Designing a minibinder against a bacterial Hsp90 ATPase activator homologue

The site on this target mixes two kinds of chemistry. Aromatic and aliphatic side chains, which favor burial, lie among glutamates, which are costly to shield from water without a polar partner, and a binder has to accommodate both. The target is a bacterial Activator of Hsp90 ATPase homologue 1/2-like C-terminal domain-containing protein, and the binder is a helical protein of 93 residues. All structures and binding outcomes here are computed predictions, not measurements.

Target sequence: MSKINKALVITHWVGATPDVLWNAYSTPELFHQFFSPEGLSIPLESVVMEFHVGGRFEFDMVFEESGEVSPNKGIILELEAPHKMVFGEPEFMGGELRSTQTFTADNGGTLIVVTQEGLPEELIDNPEVLEAFRSSFRKLGRVLNVNTENR

Starting binder: SDPNETPEEKRRRIVRRIRRVARAALEAAGMEDLLDEIDEAVDEVYELSRRGEDLSEVTLKIFRVLDKGGPMGFMLLAKIAILLFVKKLRKIN

Predicted structure:
Amino acid sequence: MSKINKALVITHWVGATPDVLWNAYSTPELFHQFFSPEGLSIPLESVVMEFHVGGRFEFDMVFEESGEVSPNKGIILELEAPHKMVFGEPEFMGGELRSTQTFTADNGGTLIVVTQEGLPEELIDNPEVLEAFRSSFRKLGRVLNVNTENR
Amino acid sequence: SDPNETPEEKRRRIVRRIRRVARAALEAAGMEDLLDEIDEAVDEVYELSRRGEDLSEVTLKIFRVLDKGGPMGFMLLAKIAILLFVKKLRKIN
């Protein structure tokens, strides 16, 4: 094996059902409010969601302090409602870039597992990247008015 | 995270992390021709940090170099990591 498949894996519990979370992730008017770390925002008008396999999944993140814009252009690779979404960037790094979100019912809420594959190694064991994901989940809790827990 | 780490040792460690993340992002994007430019910008981060000067413009310069690699999700993660490292540098002084 010439490459060990390393992934960034982040787990959170959210006090909403998988169906509620699926709706939040697939509705631009909700998604843009929570899918960024603290200090970043997503303008609603930048969100493109063609929510079917092969559809566009795109948005801009804006760094609030500076106004710097970071565009993100993804393609939907898999959908299994309400439990699994897979996004990728098939034109880059030989198609190995993938972000998988799974939603599993757990004790009256949902265990969300985010798996990011195809990343440079320097990003995988990065506590700052982990904290960025945690801050986004805190936004999700506020948007849905539910509890969240780091797992 | 050495409990005996001096502020200058911490600065050098954080700048090394910034360099590694920025270089790795460019290499992953196939943009090795930009490694010298990114190294120069990171050297500037070190010097400005050592002098206690503002890091906002040099951080944006790094982000502009990374943007030449295209609109890839890992570039966003790299930018986020670098921003958080810059926040740590600001606290040293």
């Amino acid at each position: 094996m010439s490459k060990i498949n390393k992934a960034l894996v982040i787990t959170h519990w959210v006090g909403a059902t998988p169906d509620v979370l699926w709706n939040a992730y697939s509705t631009p008017e909700l998604f843009h409010q929570f899918f960024s770390p603290e200090g970043l925002s997503i303008p609603l008008e930048s969100v493109v969601m063609e929510f079917h396999v092969g559809g566009r999944f795109e948005f801009d993140m804006v760094f609030e302090e500076s106004g710097e814009v970071s565009p993100n252009k993804g393609i939907i690779l898999e959908l299994e409602a309400p439990h699994k979404m897979v996004f990728g960037e098939p034109e880059f790094m030989g198609g190995e870039l993938r972000s998988t979100q799974t939603f599993t019912a757990d004790n009256g809420g949902t265990l969300i597992v985010v798996t990011q594959e195809g990343l440079p190694e320097e990003l995988i064991d990065n506590p700052e990247v982990l904290e960025a994901f945690r801050s986004s989940f805190r936004k999700l809790g506020r948007v849905l008015n539910v509890n969240t827990e780091n797992r | 995270s050495d409990p005996n780490e001096t502020p200058e040792e911490k600065r050098r460690r954080i700048v090394r992390r910034i360099r590694r993340v920025a270089r790795a992002a460019l290499e992953a994007a196939g943009m090795e021709d930009l490694l010298d430019e990114i190294d120069e910008a990171v050297d500037e981060v070190y010097e400005l940090s050592r002098r206690g000067e503002d890091l906002s413009e040099v951080t944006l310069k790094i982000f502009r170099v990374l943007d030449k690699g295209g609109p890839m999700g890992f570039m966003l993660l790299a930018k986020i990591a670098i921003l958080l490292f810059v926040k740590k540098l600001r606290k040293i002084n």

The binder initially meets the site mainly through helix 4 and the loop before it, with additional contacts from helices 1 and 3. Mutations are always in the binder, and target residues are labeled as such. Each trial is built on and compared with the reference, meaning the best design up to that point.

In the F74I variant, the predicted interaction with the target is strengthened. Near the start of helix 4, F74 rests against target M93, L97 and P120. Isoleucine keeps these partners and adds target L119 and L123, while binder A24 gains target P120 and binder L77 gains target L123. The compact branched chain probably fits this hydrophobic patch better than a flat ring. F74I enters the reference.

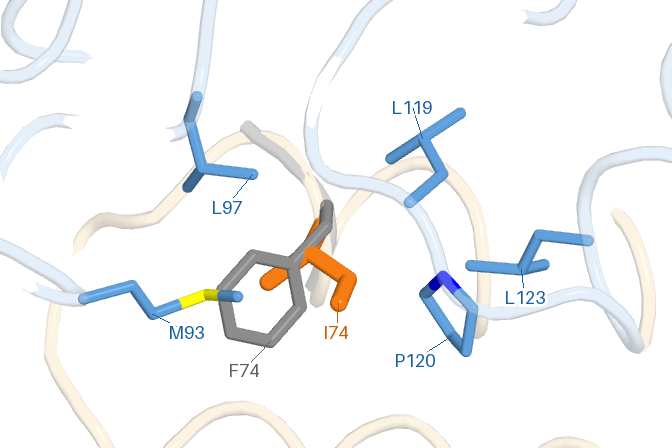
F74I with target M93, L97, L119, P120 and L123, showing the old side chain in gray, the new one in orange and target residues in blue. Each close-up shows one of several predicted models, with close polar atoms joined by dashes; some don't hold up in repeat predictions, and the text doesn't count them.

The K79L variant is predicted to be a much weaker binder than the reference. K79, in helix 4, lies against target F63, forms a salt bridge with target E68 and hydrogen-bonds to target S70. Leucine retains only the ring contact, and binder I80 loses its own contact with that ring. Although binder R64 picks up target E68, the lysine's polar interactions seem hard to replace. K79 stays.

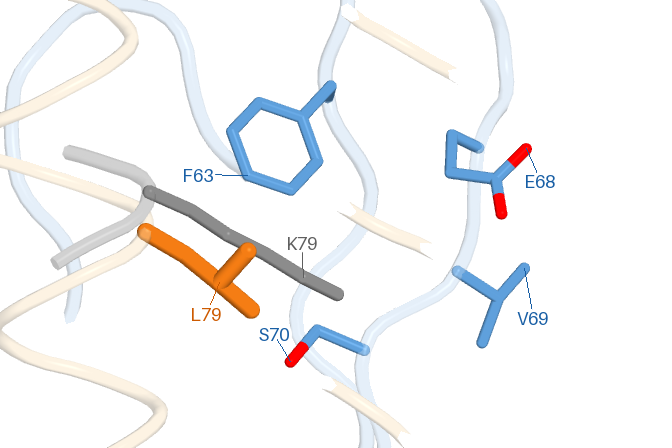
K79L with target F63, E68, V69 and S70.

The binder carrying A25V/M72S outperforms the reference in predicted binding. In helix 1, A25 has no stable partner, whereas valine reaches target L123. In the loop, serine gives up methionine's contact with target M93, keeps target F92 and adds a hydrogen bond to target E89. Binder P71 also gains a backbone hydrogen bond with target K73. Either mutation could account for the improvement, and both are carried forward.

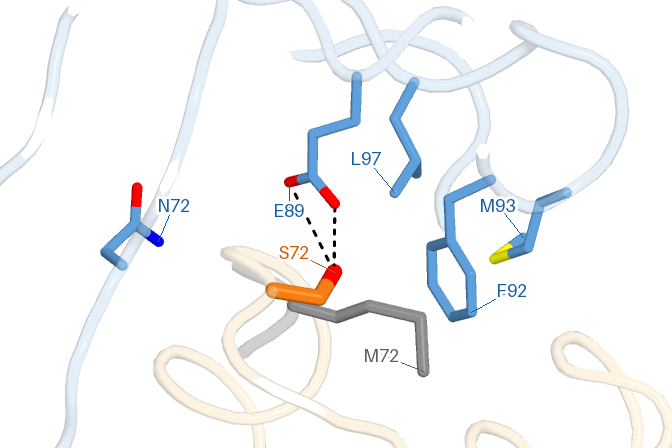
M72S with target N72, E89, F92, M93 and L97.

Against the reference, S72L likely loses on binding. Leucine touches target E89 and F92 but cannot make serine's hydrogen bond. Placing hydrocarbon against a carboxylate that has just lost a partner is a plausible cause, so serine is retained.

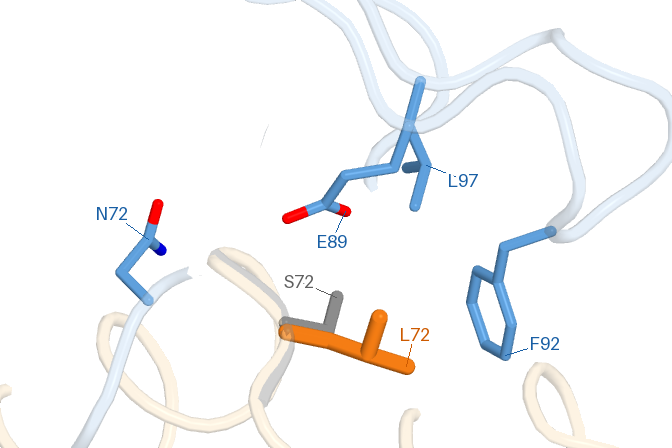
S72L with target N72, E89, F92 and L97.

In silico, L76I should leave affinity about the same. This helix 4 leucine sits on target M61 and F63. Isoleucine keeps the methionine and trades the ring for target S70 and N72, apparently an even exchange. The reference is unchanged.

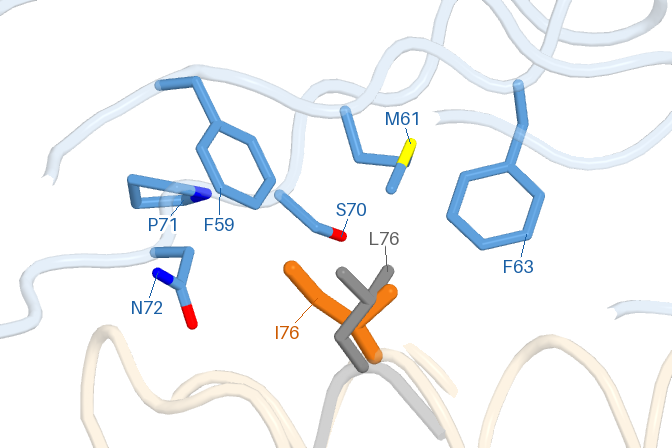
L76I with target F59, M61, F63, S70, P71 and N72.

With F85M, the modeled interaction with the target is strengthened. Both side chains lie against target E128 from the later part of helix 4, so the direct contact explains little. Elsewhere, binder R17 gains a salt bridge to that glutamate and binder L76 meets target N72. Flexible methionine may let the surroundings settle more favorably. F85M joins the reference.

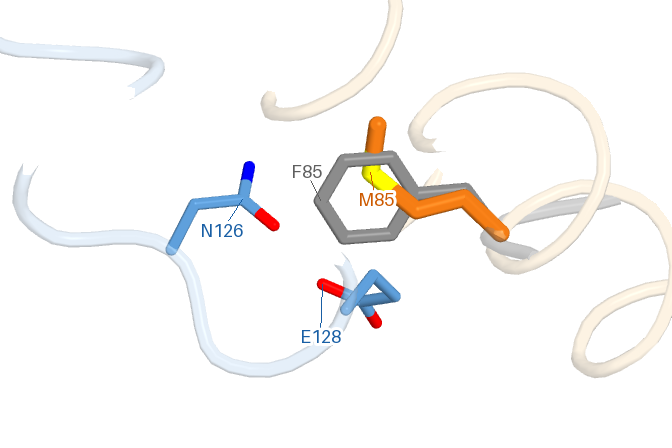
F85M with target N126 and E128.

The L83V variant is predicted to bind neither more strongly nor more weakly than the reference. Valine still reaches target F63 from helix 4, suggesting that a shorter hydrophobic chain suffices. Binder D67 is no longer close to the like charge of target E68, but this brings no evident gain. L83 stays.

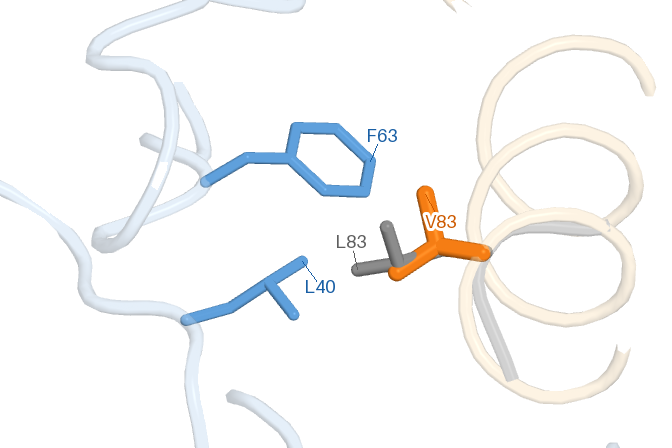
L83V with target L40 and F63.

The binder carrying R20L roughly matches the reference in predicted binding. Arginine and leucine both only graze target E122 from helix 1, so the positive charge here seems to contribute little. The mutation is not kept.

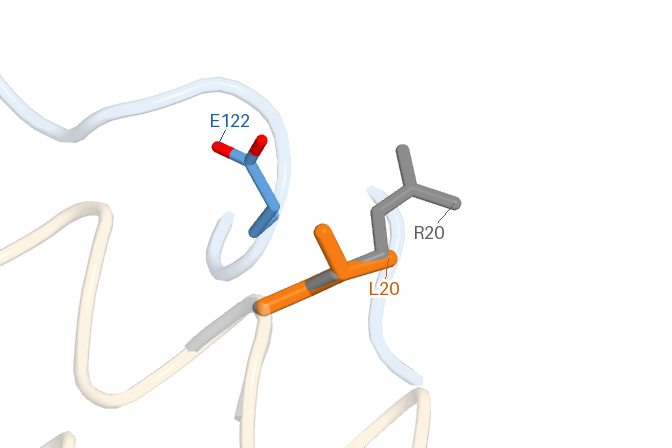
R20L with target E122.

Against the reference, A81P likely loses on binding. Alanine lightly brushes target L123, N126, E128 and V129, and proline presses more firmly on the valine. However, binder L77 shifts from target V129 to target F133, and binder V21 and L76 lose target E122 and N72, respectively. Proline lacks the amide hydrogen needed in the middle of a helix and probably distorts helix 4. A81 stays.

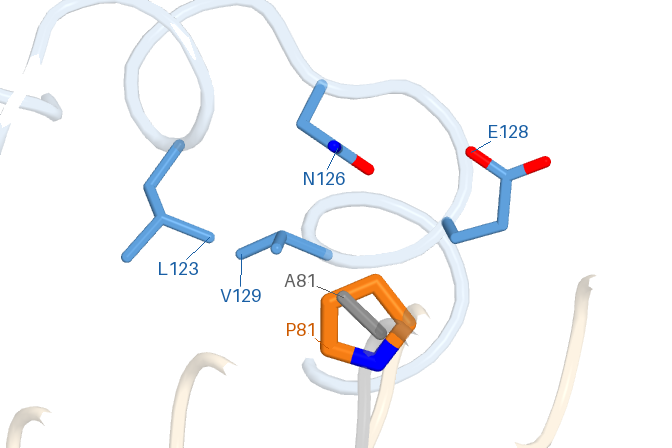
A81P with target L123, N126, E128 and V129.

In silico, A24I should lower affinity for the target. Isoleucine meets the same target residues as alanine, P120 and E122, while binder A29 loses target M93 and binder I74 exchanges target L119 for target F92. A stiff, branched, nonpolar chain may nudge helix 1 out of place without offering anything in return. Alanine is retained.

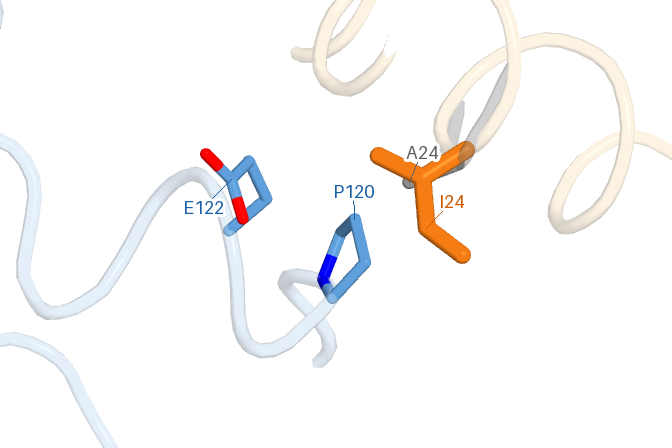
A24I with target P120 and E122.

In the A28M variant, the predicted interaction is essentially preserved. A28, in helix 1, only skims target M93, whereas methionine lies against target M93, L119 and P120. Binder V21 gains target L123, and binder L76 loses target N72. The extra hydrophobic contact gives no net benefit, and the mutation is set aside.

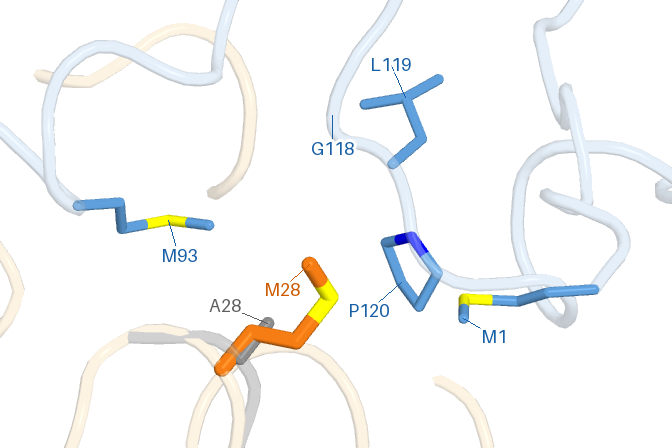
A28M with target M93, G118, L119 and P120.

The R64E variant is predicted to bind about as well as the reference. The helix 3 arginine forms a salt bridge with target E68, while glutamate has no lasting partner. Tolerance of a charge reversal suggests that this bridge is worth little, perhaps because water competes for it. R64 stays.

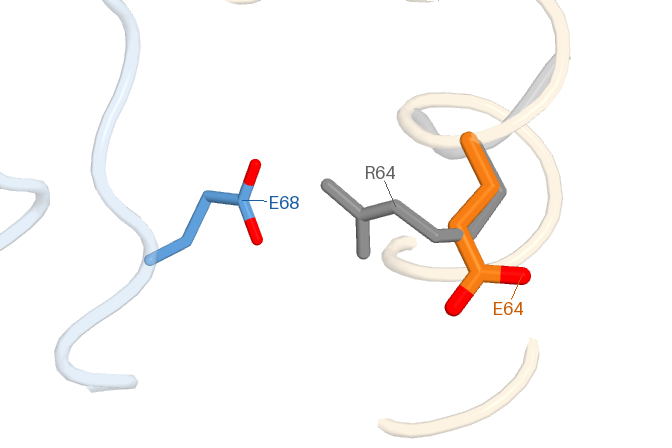
R64E with target E68.

The binder carrying A28V is level with the reference in predicted binding. Valine turns alanine's faint contact into firmer ones with target M93 and P120, and binder V21 and L76 change as they do with A28M. Position 28 appears to have room for larger hydrophobic residues without rewarding them. Alanine remains.

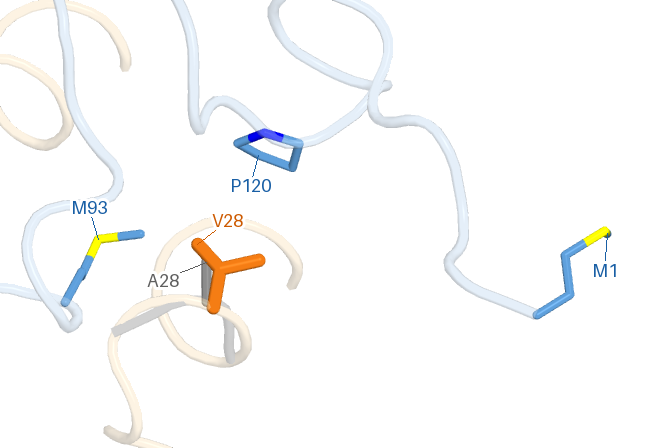
A28V with target M1, M93 and P120.

Against the reference, A24N likely ties on binding. Asparagine keeps alanine's contacts with target P120 and E122 and hydrogen-bonds to the backbone of target E121 and E122. Other contacts rearrange, with binder A29 and S72 both leaving target F92. Size alone therefore does not explain A24I, and asparagine may offset its bulk with hydrogen bonds that isoleucine cannot make. The reference keeps A24.

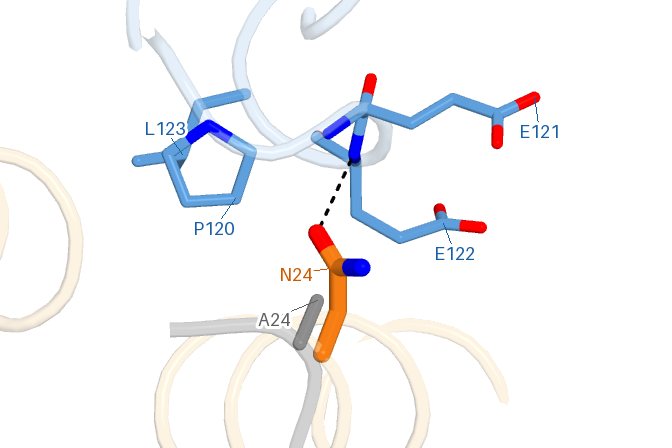
A24N with target P120, E121, E122 and L123.

In silico, L76Q should have little effect on affinity. Glutamine keeps leucine's contacts with target M61 and N72 and loses target F63, but it hydrogen-bonds to target N72 and the backbone of target S70. Together with L76I, this suggests a boundary position where polar and nonpolar contacts can substitute for each other. Leucine stays.

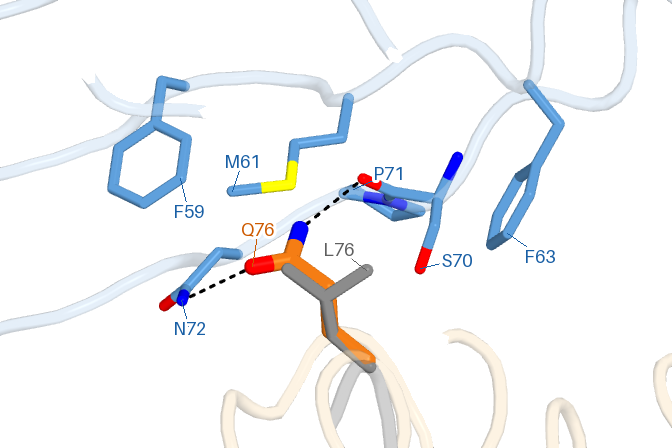
L76Q with target F59, M61, F63, S70, P71 and N72.

With R17N, the modeled interaction is largely preserved. Asparagine loses both of the helix 1 arginine's interactions, the contact with target P127 and the salt bridge to target E128. That bridge is therefore unlikely to be the main reason for the F85M gain. R17N is not adopted.

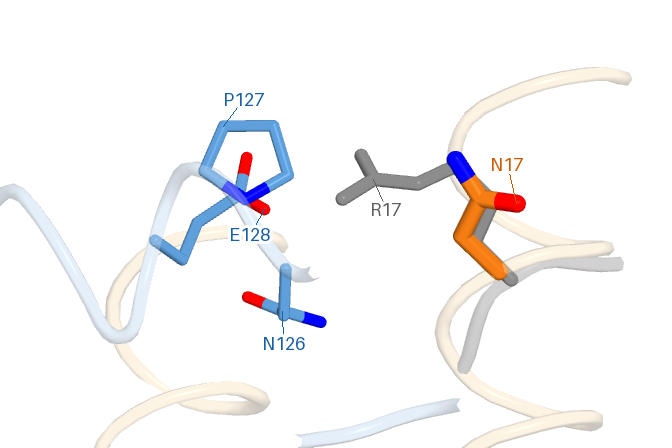
R17N with target N126, P127 and E128.

The K87M variant is predicted to be neither a stronger nor a weaker binder. K87, late in helix 4, makes only glancing contact with target E65, and methionine has no persistent partner. Binder L77 loses target L123 at no apparent cost. Position 87 seems peripheral, and lysine remains.

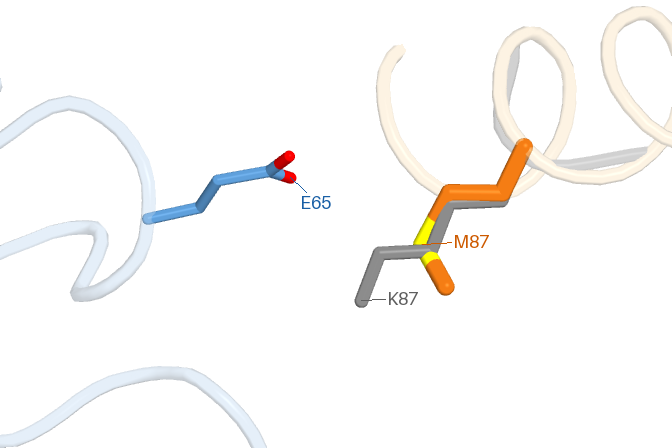
K87M with target E65.

The binder carrying P71L/L77P falls far below the reference in predicted binding. In the loop, leucine still touches target P71 but loses both the packing and the backbone hydrogen bond with target K73. In helix 4, proline scarcely reaches target L119, L123 and V129, on which L77 rests, and binder V21, V25 and A29 each lose a contact too. A disrupted helix and an altered loop are both plausible causes, and this trial cannot separate them. Neither mutation is kept.

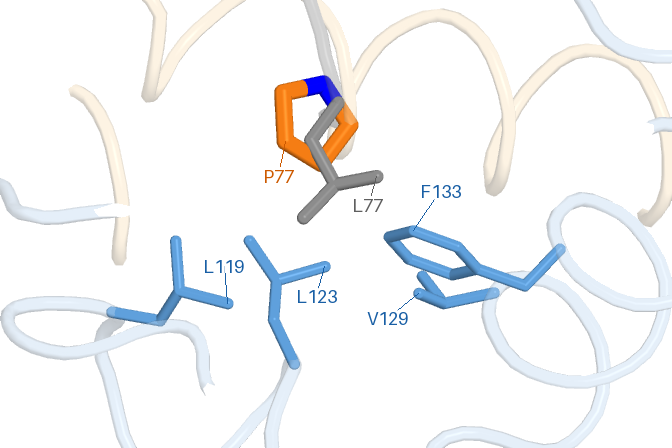
L77P with target L119, L123, V129 and F133.

The best design overall carries A25V/M72S/F74I/F85M. It is predicted to bind far better than the starting binder, and its interface is modeled with confidence.

Final binder: SDPNETPEEKRRRIVRRIRRVARAVLEAAGMEDLLDEIDEAVDEVYELSRRGEDLSEVTLKIFRVLDKGGPSGIMLLAKIAILLMVKKLRKIN

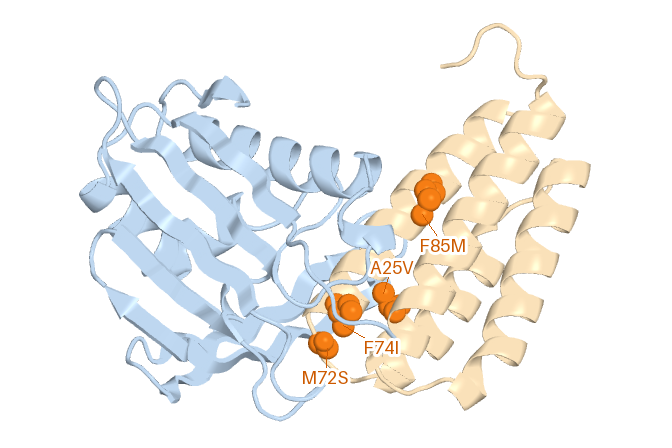
The final complex, with the target in pale blue, the binder in pale orange and side chains that differ from the start as orange spheres.

The predictions favor a binder that lays aliphatic side chains from helix 4 across the target's hydrophobic patches. Isoleucine is preferred to phenylalanine at binder position 74, facing target M93, L97, L119 and P120. Beside it, binder L77 covers target L119, L123 and V129, and binder V25 adds contact from helix 1, although neither is tested alone. Binder I80, never mutated, covers target P37, L40 and F63. At position 85, next to target E128, methionine is favored over phenylalanine.

The models also favor polar groups at particular places. Position 79 calls for lysine rather than leucine, lying along target F63 and hydrogen-bonding to target S70. Position 72 does better with serine, which bonds to target E89, than with leucine, while nearby binder P71 and G73 supply backbone hydrogen bonds. By contrast, the salt bridges from binder R17 and R64 each appear dispensable, and positions 20, 28, 76, 83 and 87 tolerate the substitutions tried. Position 24 accepts alanine or asparagine. The changes that the predictions disfavor are isoleucine at 24, leucine in place of the polar residues at 72 and 79, and proline within helix 4.